# Nanobody mutations at a mixed surface of a Shewanella DUF6957 protein

A surface that mixes acidic side chains, nonpolar helical residues and exposed loop backbone asks a binder to bury greasy patches without stranding polar groups. This was the problem that a DUF6957 domain-containing protein from Shewanella posed for a nanobody.

Target sequence: MTEKLAQQAEITAELFSLEGIPTAYGCRMDDIEQMKLHCKSIQPFKAWCVVSEWIIWIIDVPQGTPGTHPIKELVLANHIIEDGQGRFPSGGWVRTTMVIHTHHNCIFETNNTFYILVGSGNSKRLSLNEFGQKIKLFSQIY

Starting nanobody: DVQLQASGGGSVQAGGSLRLSCVASQNLFIFYRLGWYRQVPGSQRERVALISGSRTYYAGSVEGRFTISRDNAKNSIYLQMNNLKPEDSAVYYCRAAGRYAYWGQGTQVTVSS

Here is the predicted structure of the unmutated complex.
């Protein structure tokens, strides 16, 4: 019984792990307002979300998979500082959809949102199978 | 929603010990990070001790004197505080981070010389 509960706690901790290879991405807290202005200059009505405590997942898609690119990137952030449209409460976490563009070394754009990454963060390379397992575990816990 | 109830604070002489407790209204395994923070009036809340799975972290000022632990069956986390100093006097808050971050109401620790 106690071992099973400890194993469940380790699974949760691993899903939110920020361990990986350091990146050069991220902005300072003082730059946030400037980065919001950059987001608006790119797409004035696209949502933005300021996050910290983040990791970039780099997913290797097998070569030859129809209709896909060989590399996909997503951001997992453990802390939402501010969501411009109020879609997410402060202090919660977010897992993004696929990143399609990066701007100013800290703005990670998806189809529907600019994510402004504050502070330093890591990246971690995953196989497609590892990614699928992590997504399944997220839905089982939450 | 998740509720955290902190207790165990009080007044002690320097060199003494206290054990803080925090009981969550939900199973602890939904939280990827649990911890204790402290705050003196006029200052920012500071991290004291964190636990994530089996991994722990301590602020340098308390390392070797304070121990964080968890009892998953009781939905509880603890802070054992030994060799207390006047500078440890503060309101201590537990925090649980999962889908959202939740805070306990705080418990006062006062250490006299």
């Amino acid at each position: 019984m106690t071992e099973k509960l400890a194993q469940q706690a380790e699974i949760t901790a691993e899903l939110f792990s920020l361990e990986g290879i350091p990146t050069a991405y991220g902005c300072r807290m003082d730059d946030i307002e400037q980065m919001k202005l950059h987001c608006k200059s790119i797409q004035p009505f696209k949502a933005w979300c300021v996050v910290s405590e983040w990791i970039i997942w780099i997913i290797d898609v097998p070569q030859g998979t129809p209709g896909t690119h060989p590399i996909k990137e997503l951001v997992l952030a453990n802390h939402i500082i501010e969501d411009g449209q109020g879609r997410f409460p402060s202090g919660g976490w977010v897992r993004t959809t696929m990143v399609i563009h990066t701007h100013h070394n800290c703005i990670f754009e998806t189809n529907n949102t600019f994510y402004i990454l504050v502070g330093s963060g890591n990246s971690k390379r995953l196989s497609l199978n590892e990614f699928g397992q992590k997504i399944k575990l997220f839905s089982q816990i939450y | 929603d998740v509720q955290l109830q902190a207790s165990g604070g009080g007044s002690v002489q320097a060199g003494g010990s206290l054990r803080l407790s925090c009981v969550a209204s939900q199973n602890l395994f939904i939280f990827y990070r649990l911890g204790w923070y402290r705050q003196v009036p006029g200052s920012q809340r500071e991290r004291v001790a964190l636990i994530s799975g089996s991994r722990t972290y301590y602020a340098g000022s308390v390392e070797g004197r304070f121990t964080i632990s968890r009892d998953n069956a009781k939905n509880s986390i603890y802070l054992q505080m030994n060799n207390l100093k006047p500078e440890d006097s503060a309101v201590y808050y537990c925090r649980a981070a999962g889908r959202y971050a939740y805070w306990g109401q705080g418990t006062q620790v006062t250490v006299s010389s």

Numbering runs sequentially along each chain, not by an antibody scheme. All structures and effects on binding were computed predictions, not measurements.

In the starting nanobody's CDR1, Phe29 lay against target Gln8, Tyr32 touched target Thr12, Phe16 and Asn78, and Arg33 formed a salt bridge with target Glu53. In CDR2, Ser54 hydrogen-bonded to target Glu10 and Arg55 paired with target Glu19. CDR3 rested on target Pro89, Gly92 and Tyr142. Each variant was made from, and compared with, the best design so far, and its mutations were kept only where stated.

## 1. G53R

G53R was computed to be strongly unfavorable. Binder Gly53 had grazed target Ala9, Glu10 and Ala13, and the variant could not be placed reliably. The helix probably left too little room for arginine.

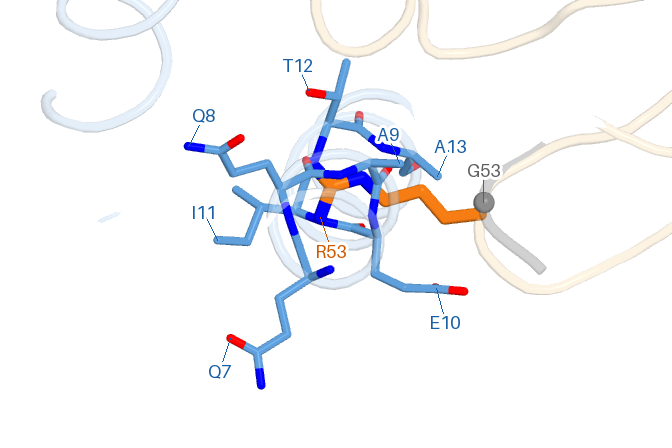
G53R overlaid on the earlier pose near target Ala9, Glu10 and Ala13, with the old residue gray, the new orange and the target blue. These views use one predicted model apiece and draw its polar contacts as dashes; a bond that most other predictions lack is treated as absent in the text.

## 2. F29L

In CDR1, F29L was computed to be unfavorable. Binder Phe29 had touched target Gln8 and made a backbone hydrogen bond to Thr12. Leucine gave no dependable pose, perhaps because it could not replace the ring's broad surface in this setting.

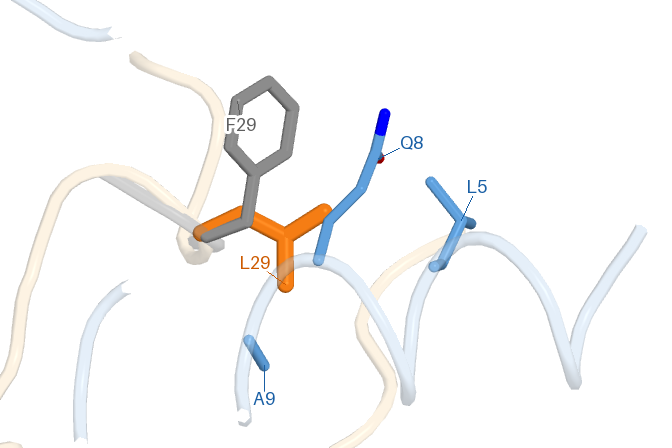
F29L overlaid on the earlier pose beside target Leu5, Gln8 and Ala9.

## 3. F29W, I30V and F31N

Together, F29W, I30V and F31N were computed to be strongly unfavorable. This CDR1 stretch had met target Gln8 and Thr12, with the Ile30 backbone bonded to target Tyr142. The new placement was uncertain, and no single mutation could be blamed.

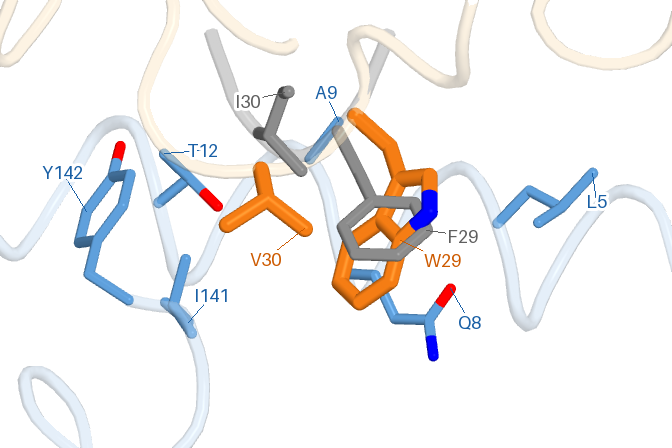
F29W and I30V overlaid on the earlier pose near target Gln8, Thr12 and Tyr142.

## 4. G53A

The computed effect of G53A was strongly unfavorable. Adding just a methyl group beside target Ala9, Glu10 and Ala13 left no reliable pose, suggesting tight clearance or a loop conformation that needed glycine.

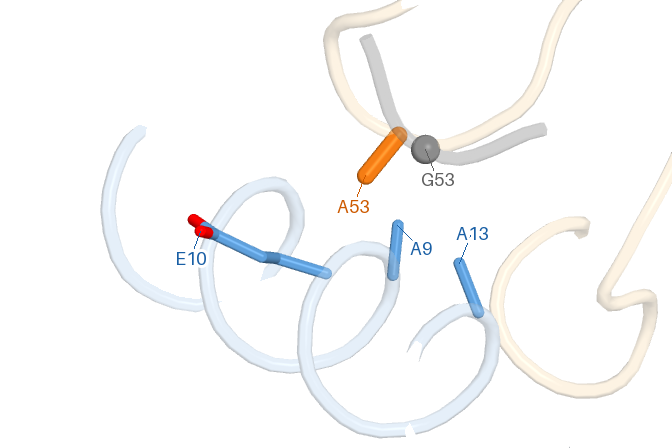
G53A beside target Ala9, Glu10 and Ala13.

## 5. F29L, Y32F and R95K

The combination of F29L, Y32F and R95K was computed to be strongly favorable and became the best design so far. The nanobody shifted, placing its Leu29 against target Leu5. Binder Phe32, lacking tyrosine's hydroxyl, kept target Thr12 and Phe16 but exchanged polar Asn78 for Ala13 and Trp93, a setting suited to a nonpolar ring. Binder Arg95 had lacked a steady partner, whereas Lys95 hydrogen-bonded to target His79 and the backbone of Asn78 and Gly91. Its compact ammonium group may have fitted where a broad guanidinium could not.

Elsewhere, binder Tyr37 gained a hydrogen bond to target Glu53, while binder Ile30 lost its bond to Tyr142. Since F29L alone had been unfavorable, the gain presumably required one or both of the other mutations.

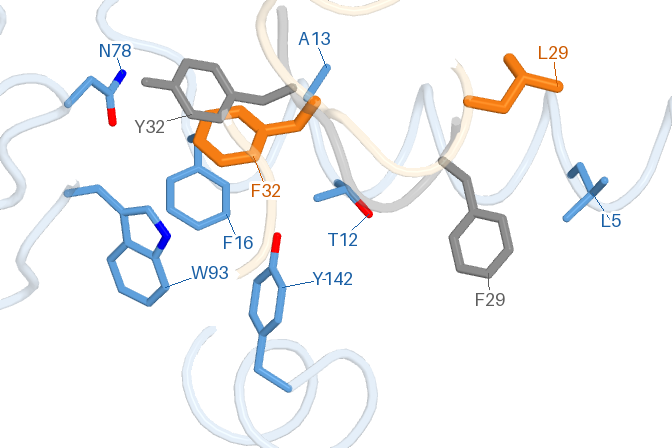
Y32F and F29L with target Leu5, Thr12, Ala13, Phe16 and Trp93.

## 6. G53A

On this new background, G53A was again computed to be strongly unfavorable. Alanine still brushed target Glu10 and Ala13, but binder Ser54 lost its backbone bond to Glu10, and binder Arg33 lost target Glu53 and Asn78. The methyl group apparently disturbed its neighbors' interactions.

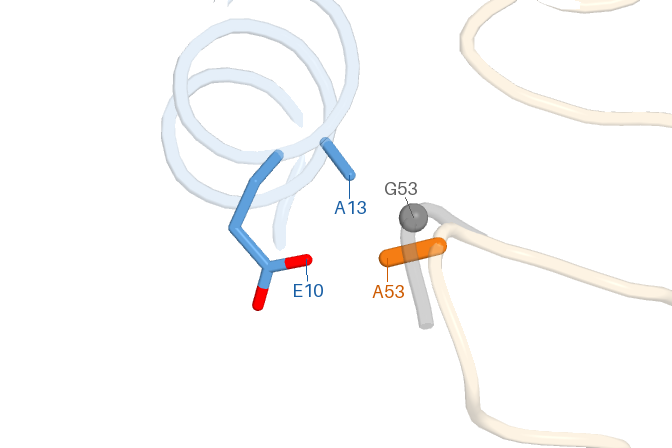
G53A beside target Glu10 and Ala13.

## 7. Y57F

Y57F was computed to be roughly neutral and was not kept. Removing the hydroxyl of binder Tyr57 erased its hydrogen bond to target Glu19, which therefore seemed to contribute little.

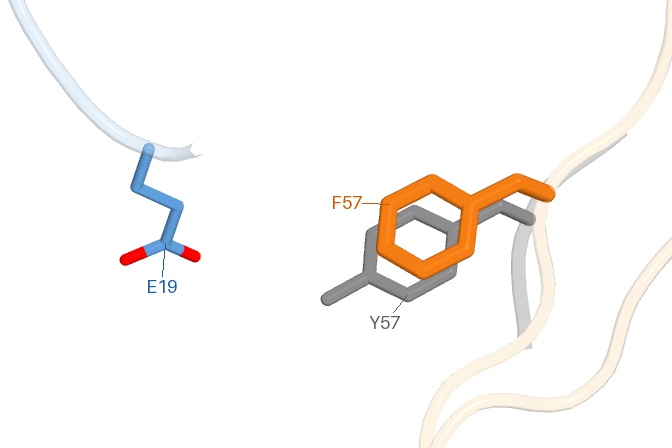
Y57F near target Glu19.

## 8. S52P

Within CDR2, S52P was computed to be strongly unfavorable. Binder Ser52 had lightly touched target Ala13, while proline found no steady partner. Binder Tyr57 also lost its bond to target Glu19, but Y57F had tolerated that loss, so distortion of the loop was a likelier cause.

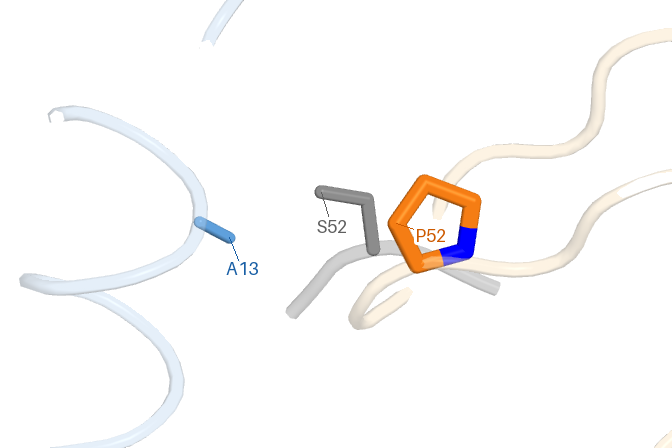
S52P near target Ala13.

## 9. L29I, S54K and K95N

The variant carrying L29I, S54K and K95N was computed to be strongly unfavorable and had no trustworthy pose. The mutations altered, respectively, the partners of target Leu5, of Glu10, and of Asn78, His79 and Gly91. Asparagine may have lacked lysine's reach, though its effect was not isolated.

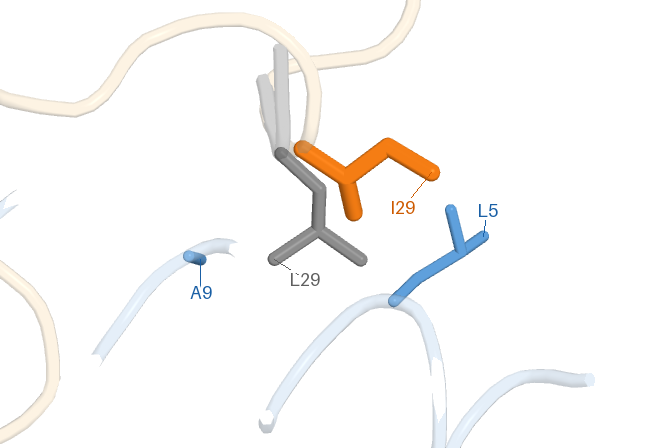
L29I overlaid on the earlier pose near target Leu5 and Ala9.

## 10. S52K

For S52K, the computed effect was strongly unfavorable. Serine had skimmed target Ala13, and with lysine the nanobody's placement became uncertain. A long, charged chain was probably hard to accommodate there.

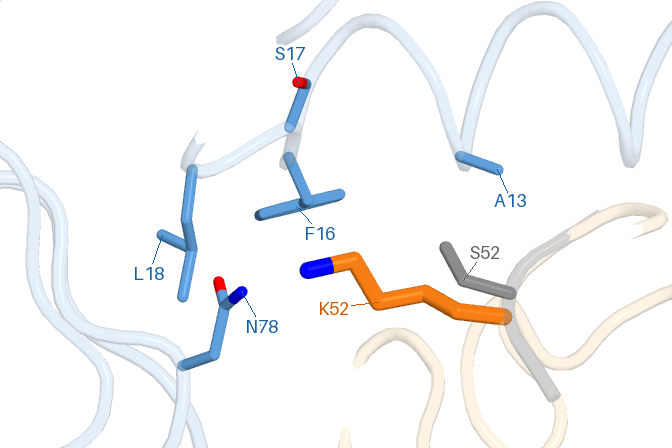
S52K near target Ala13, Phe16 and Asn78.

## 11. R33T, S52Q and A101G

R33T, S52Q and A101G were jointly computed to be strongly unfavorable. They removed the charge paired with target Glu53, added bulk near target Ala13 and deleted a methyl group beside target Gly91 and Gly92. No reliable pose emerged, and any of these changes could have contributed.

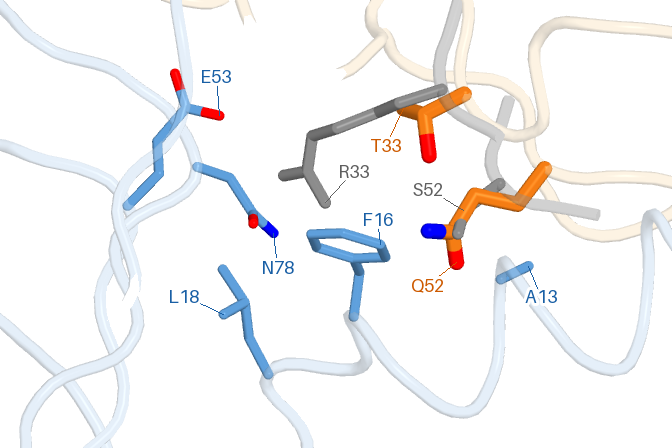
R33T and S52Q overlaid on the earlier pose near target Ala13, Glu53 and Asn78.

## 12. R99W

In CDR3, R99W was computed to be strongly unfavorable. Binder Arg99 had rested on target Tyr142, its backbone bonded to target Trp93. The variant could not be placed with confidence, so a rigid indole may have been a poor substitute for the flexible, charged chain.

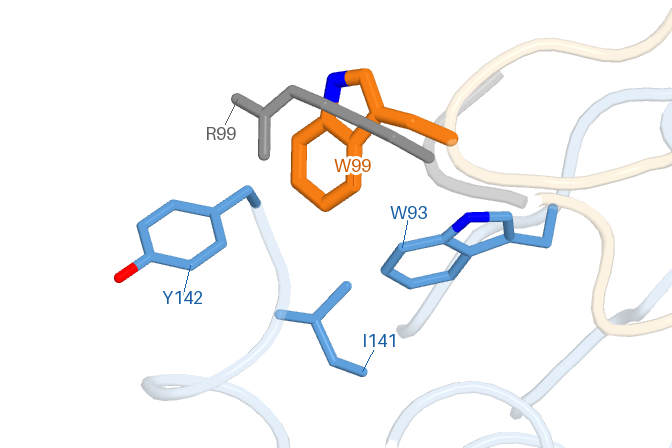
R99W near target Trp93, Ile141 and Tyr142.

## 13. S52W

S52W was computed to be strongly unfavorable. Tryptophan made fuller contact with target Ala13 than serine had, but the nanobody shifted. Despite new CDR1 contacts along the helix, binder Phe32 lost target Thr12 and Phe16, and binder Arg33 lost its salt bridge to target Glu53. The added bulk seemed to displace more valuable interactions.

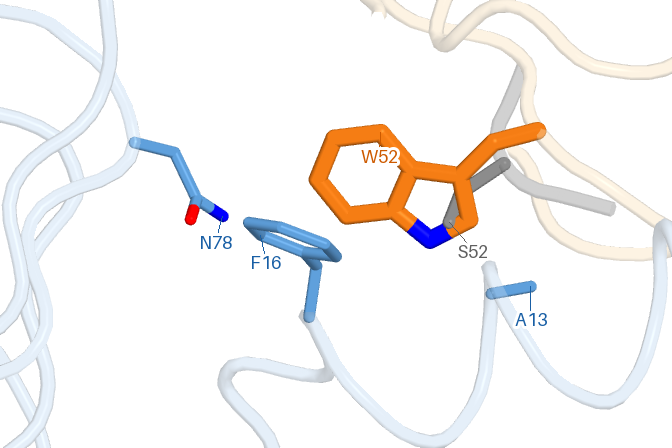
S52W near target Ala13, Phe16 and Asn78.

## 14. L50H

L50H was computed to be favorable and was carried into the best design so far. Neither leucine nor histidine steadily touched the target. Elsewhere, binder Arg47 gained a salt bridge to target Glu53, and binder Arg55 settled against target Glu19 as Tyr57 lost its bond there. The benefit was probably indirect, but the contacts did not show how histidine produced it.

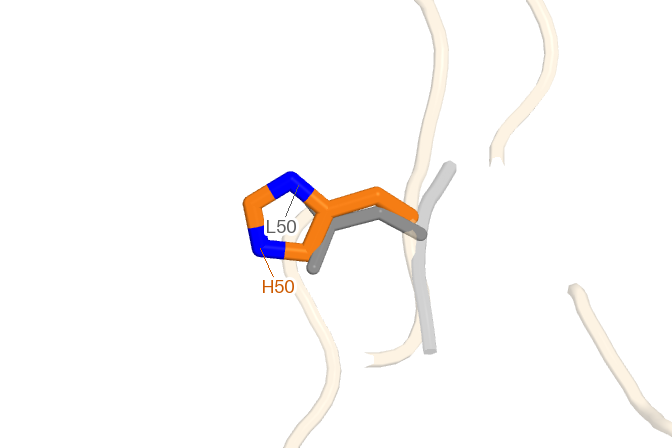
L50H, with no target residue close enough to be drawn.

## 15. L29S, R33N and G98F

As a set, L29S, R33N and G98F were computed to be strongly unfavorable. The nanobody adopted a different pose, with its Asn33 on target Pro89 and Trp93 and its Phe98 on target Arg95. These contacts apparently did not repay the loss of leucine packing against target Leu5 and Ala6 and of the Arg33 salt bridge.

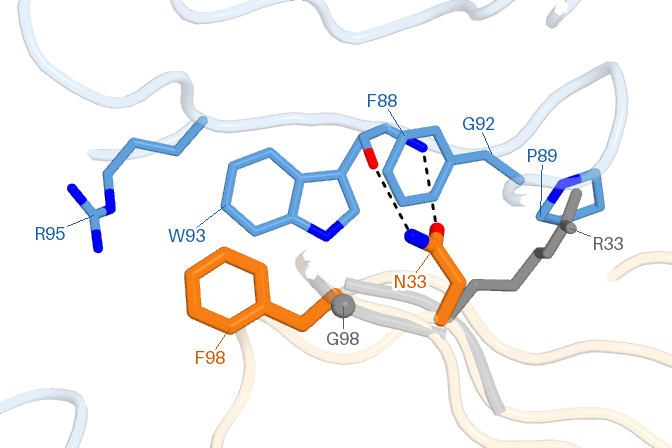
R33N and G98F near target Pro89, Trp93 and Arg95, with the old binder overlaid on the new pose.

## 16. R33Y, G53T and K95Y

Combining R33Y, G53T and K95Y was computed to be strongly unfavorable and left the pose unresolved. Neutral rings replaced the cations facing target Glu53 and His79. The earlier glycine substitutions suggested that G53T alone might have accounted for the decline.

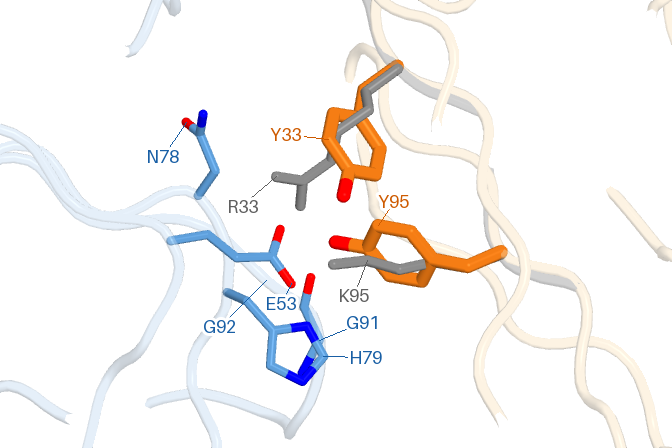
K95Y and R33Y overlaid on the earlier pose near target Glu53, Asn78, His79 and Gly91.

## 17. F32S, S54N and A101R

The computed effect of F32S, S54N and A101R was unfavorable. In a different pose, binder Ser32 hydrogen-bonded to the target backbone at Asn78, Asn54 did so at Leu18 and Glu19, and Arg101 at Ser90. These bonds may not have offset losing the aromatic ring and the link to target Glu10.

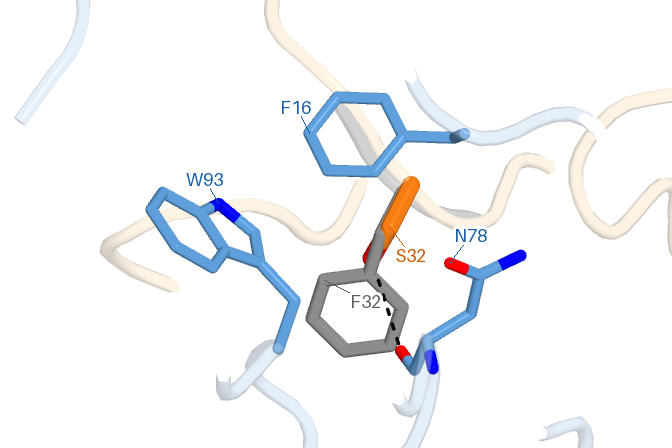
F32S near target Phe16, Asn78 and Trp93, with the old binder overlaid on the new pose.

## The resulting design and the target's preferences

The best design carried F29L, Y32F, L50H and R95K. It was computed to be strongly favorable relative to the start, with a confidently predicted interface.

Final nanobody: DVQLQASGGGSVQAGGSLRLSCVASQNLLIFFRLGWYRQVPGSQRERVAHISGSRTYYAGSVEGRFTISRDNAKNSIYLQMNNLKPEDSAVYYCKAAGRYAYWGQGTQVTVSS

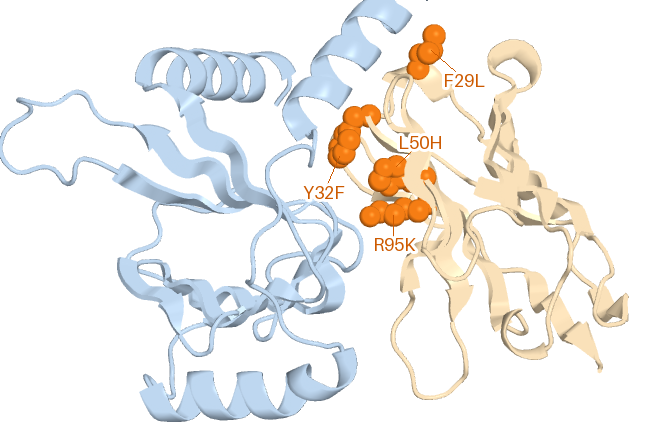
The final complex, with the target pale blue, the binder pale orange and side chains differing from the start as orange spheres.

The predictions favored nonpolar side chains along the helix, with binder Leu29 on target Leu5 and Ala6, and binder Phe32 on target Thr12, Phe16 and Trp93. These came together with binder Lys95, a hydrogen-bond donor to target Asn78, His79 and Gly91, and were supported only as a set. The target's acids were met by cations and donors: Glu53 by binder Arg33, Arg47 and Tyr37, Glu19 by Arg55, and Glu10 by the Ser54 backbone. Binder Gly98, Arg99 and Trp103 engaged target Trp93, Tyr142 and His79, respectively, while binder His50 was preferred without steady contact.

The predictions argued against enlarging binder Ser52 or Gly53, placing tryptophan at binder position 99, or trading established packing and salt bridges for contacts in another pose. Where CDR2 only brushed the helix, they favored keeping the side chains small.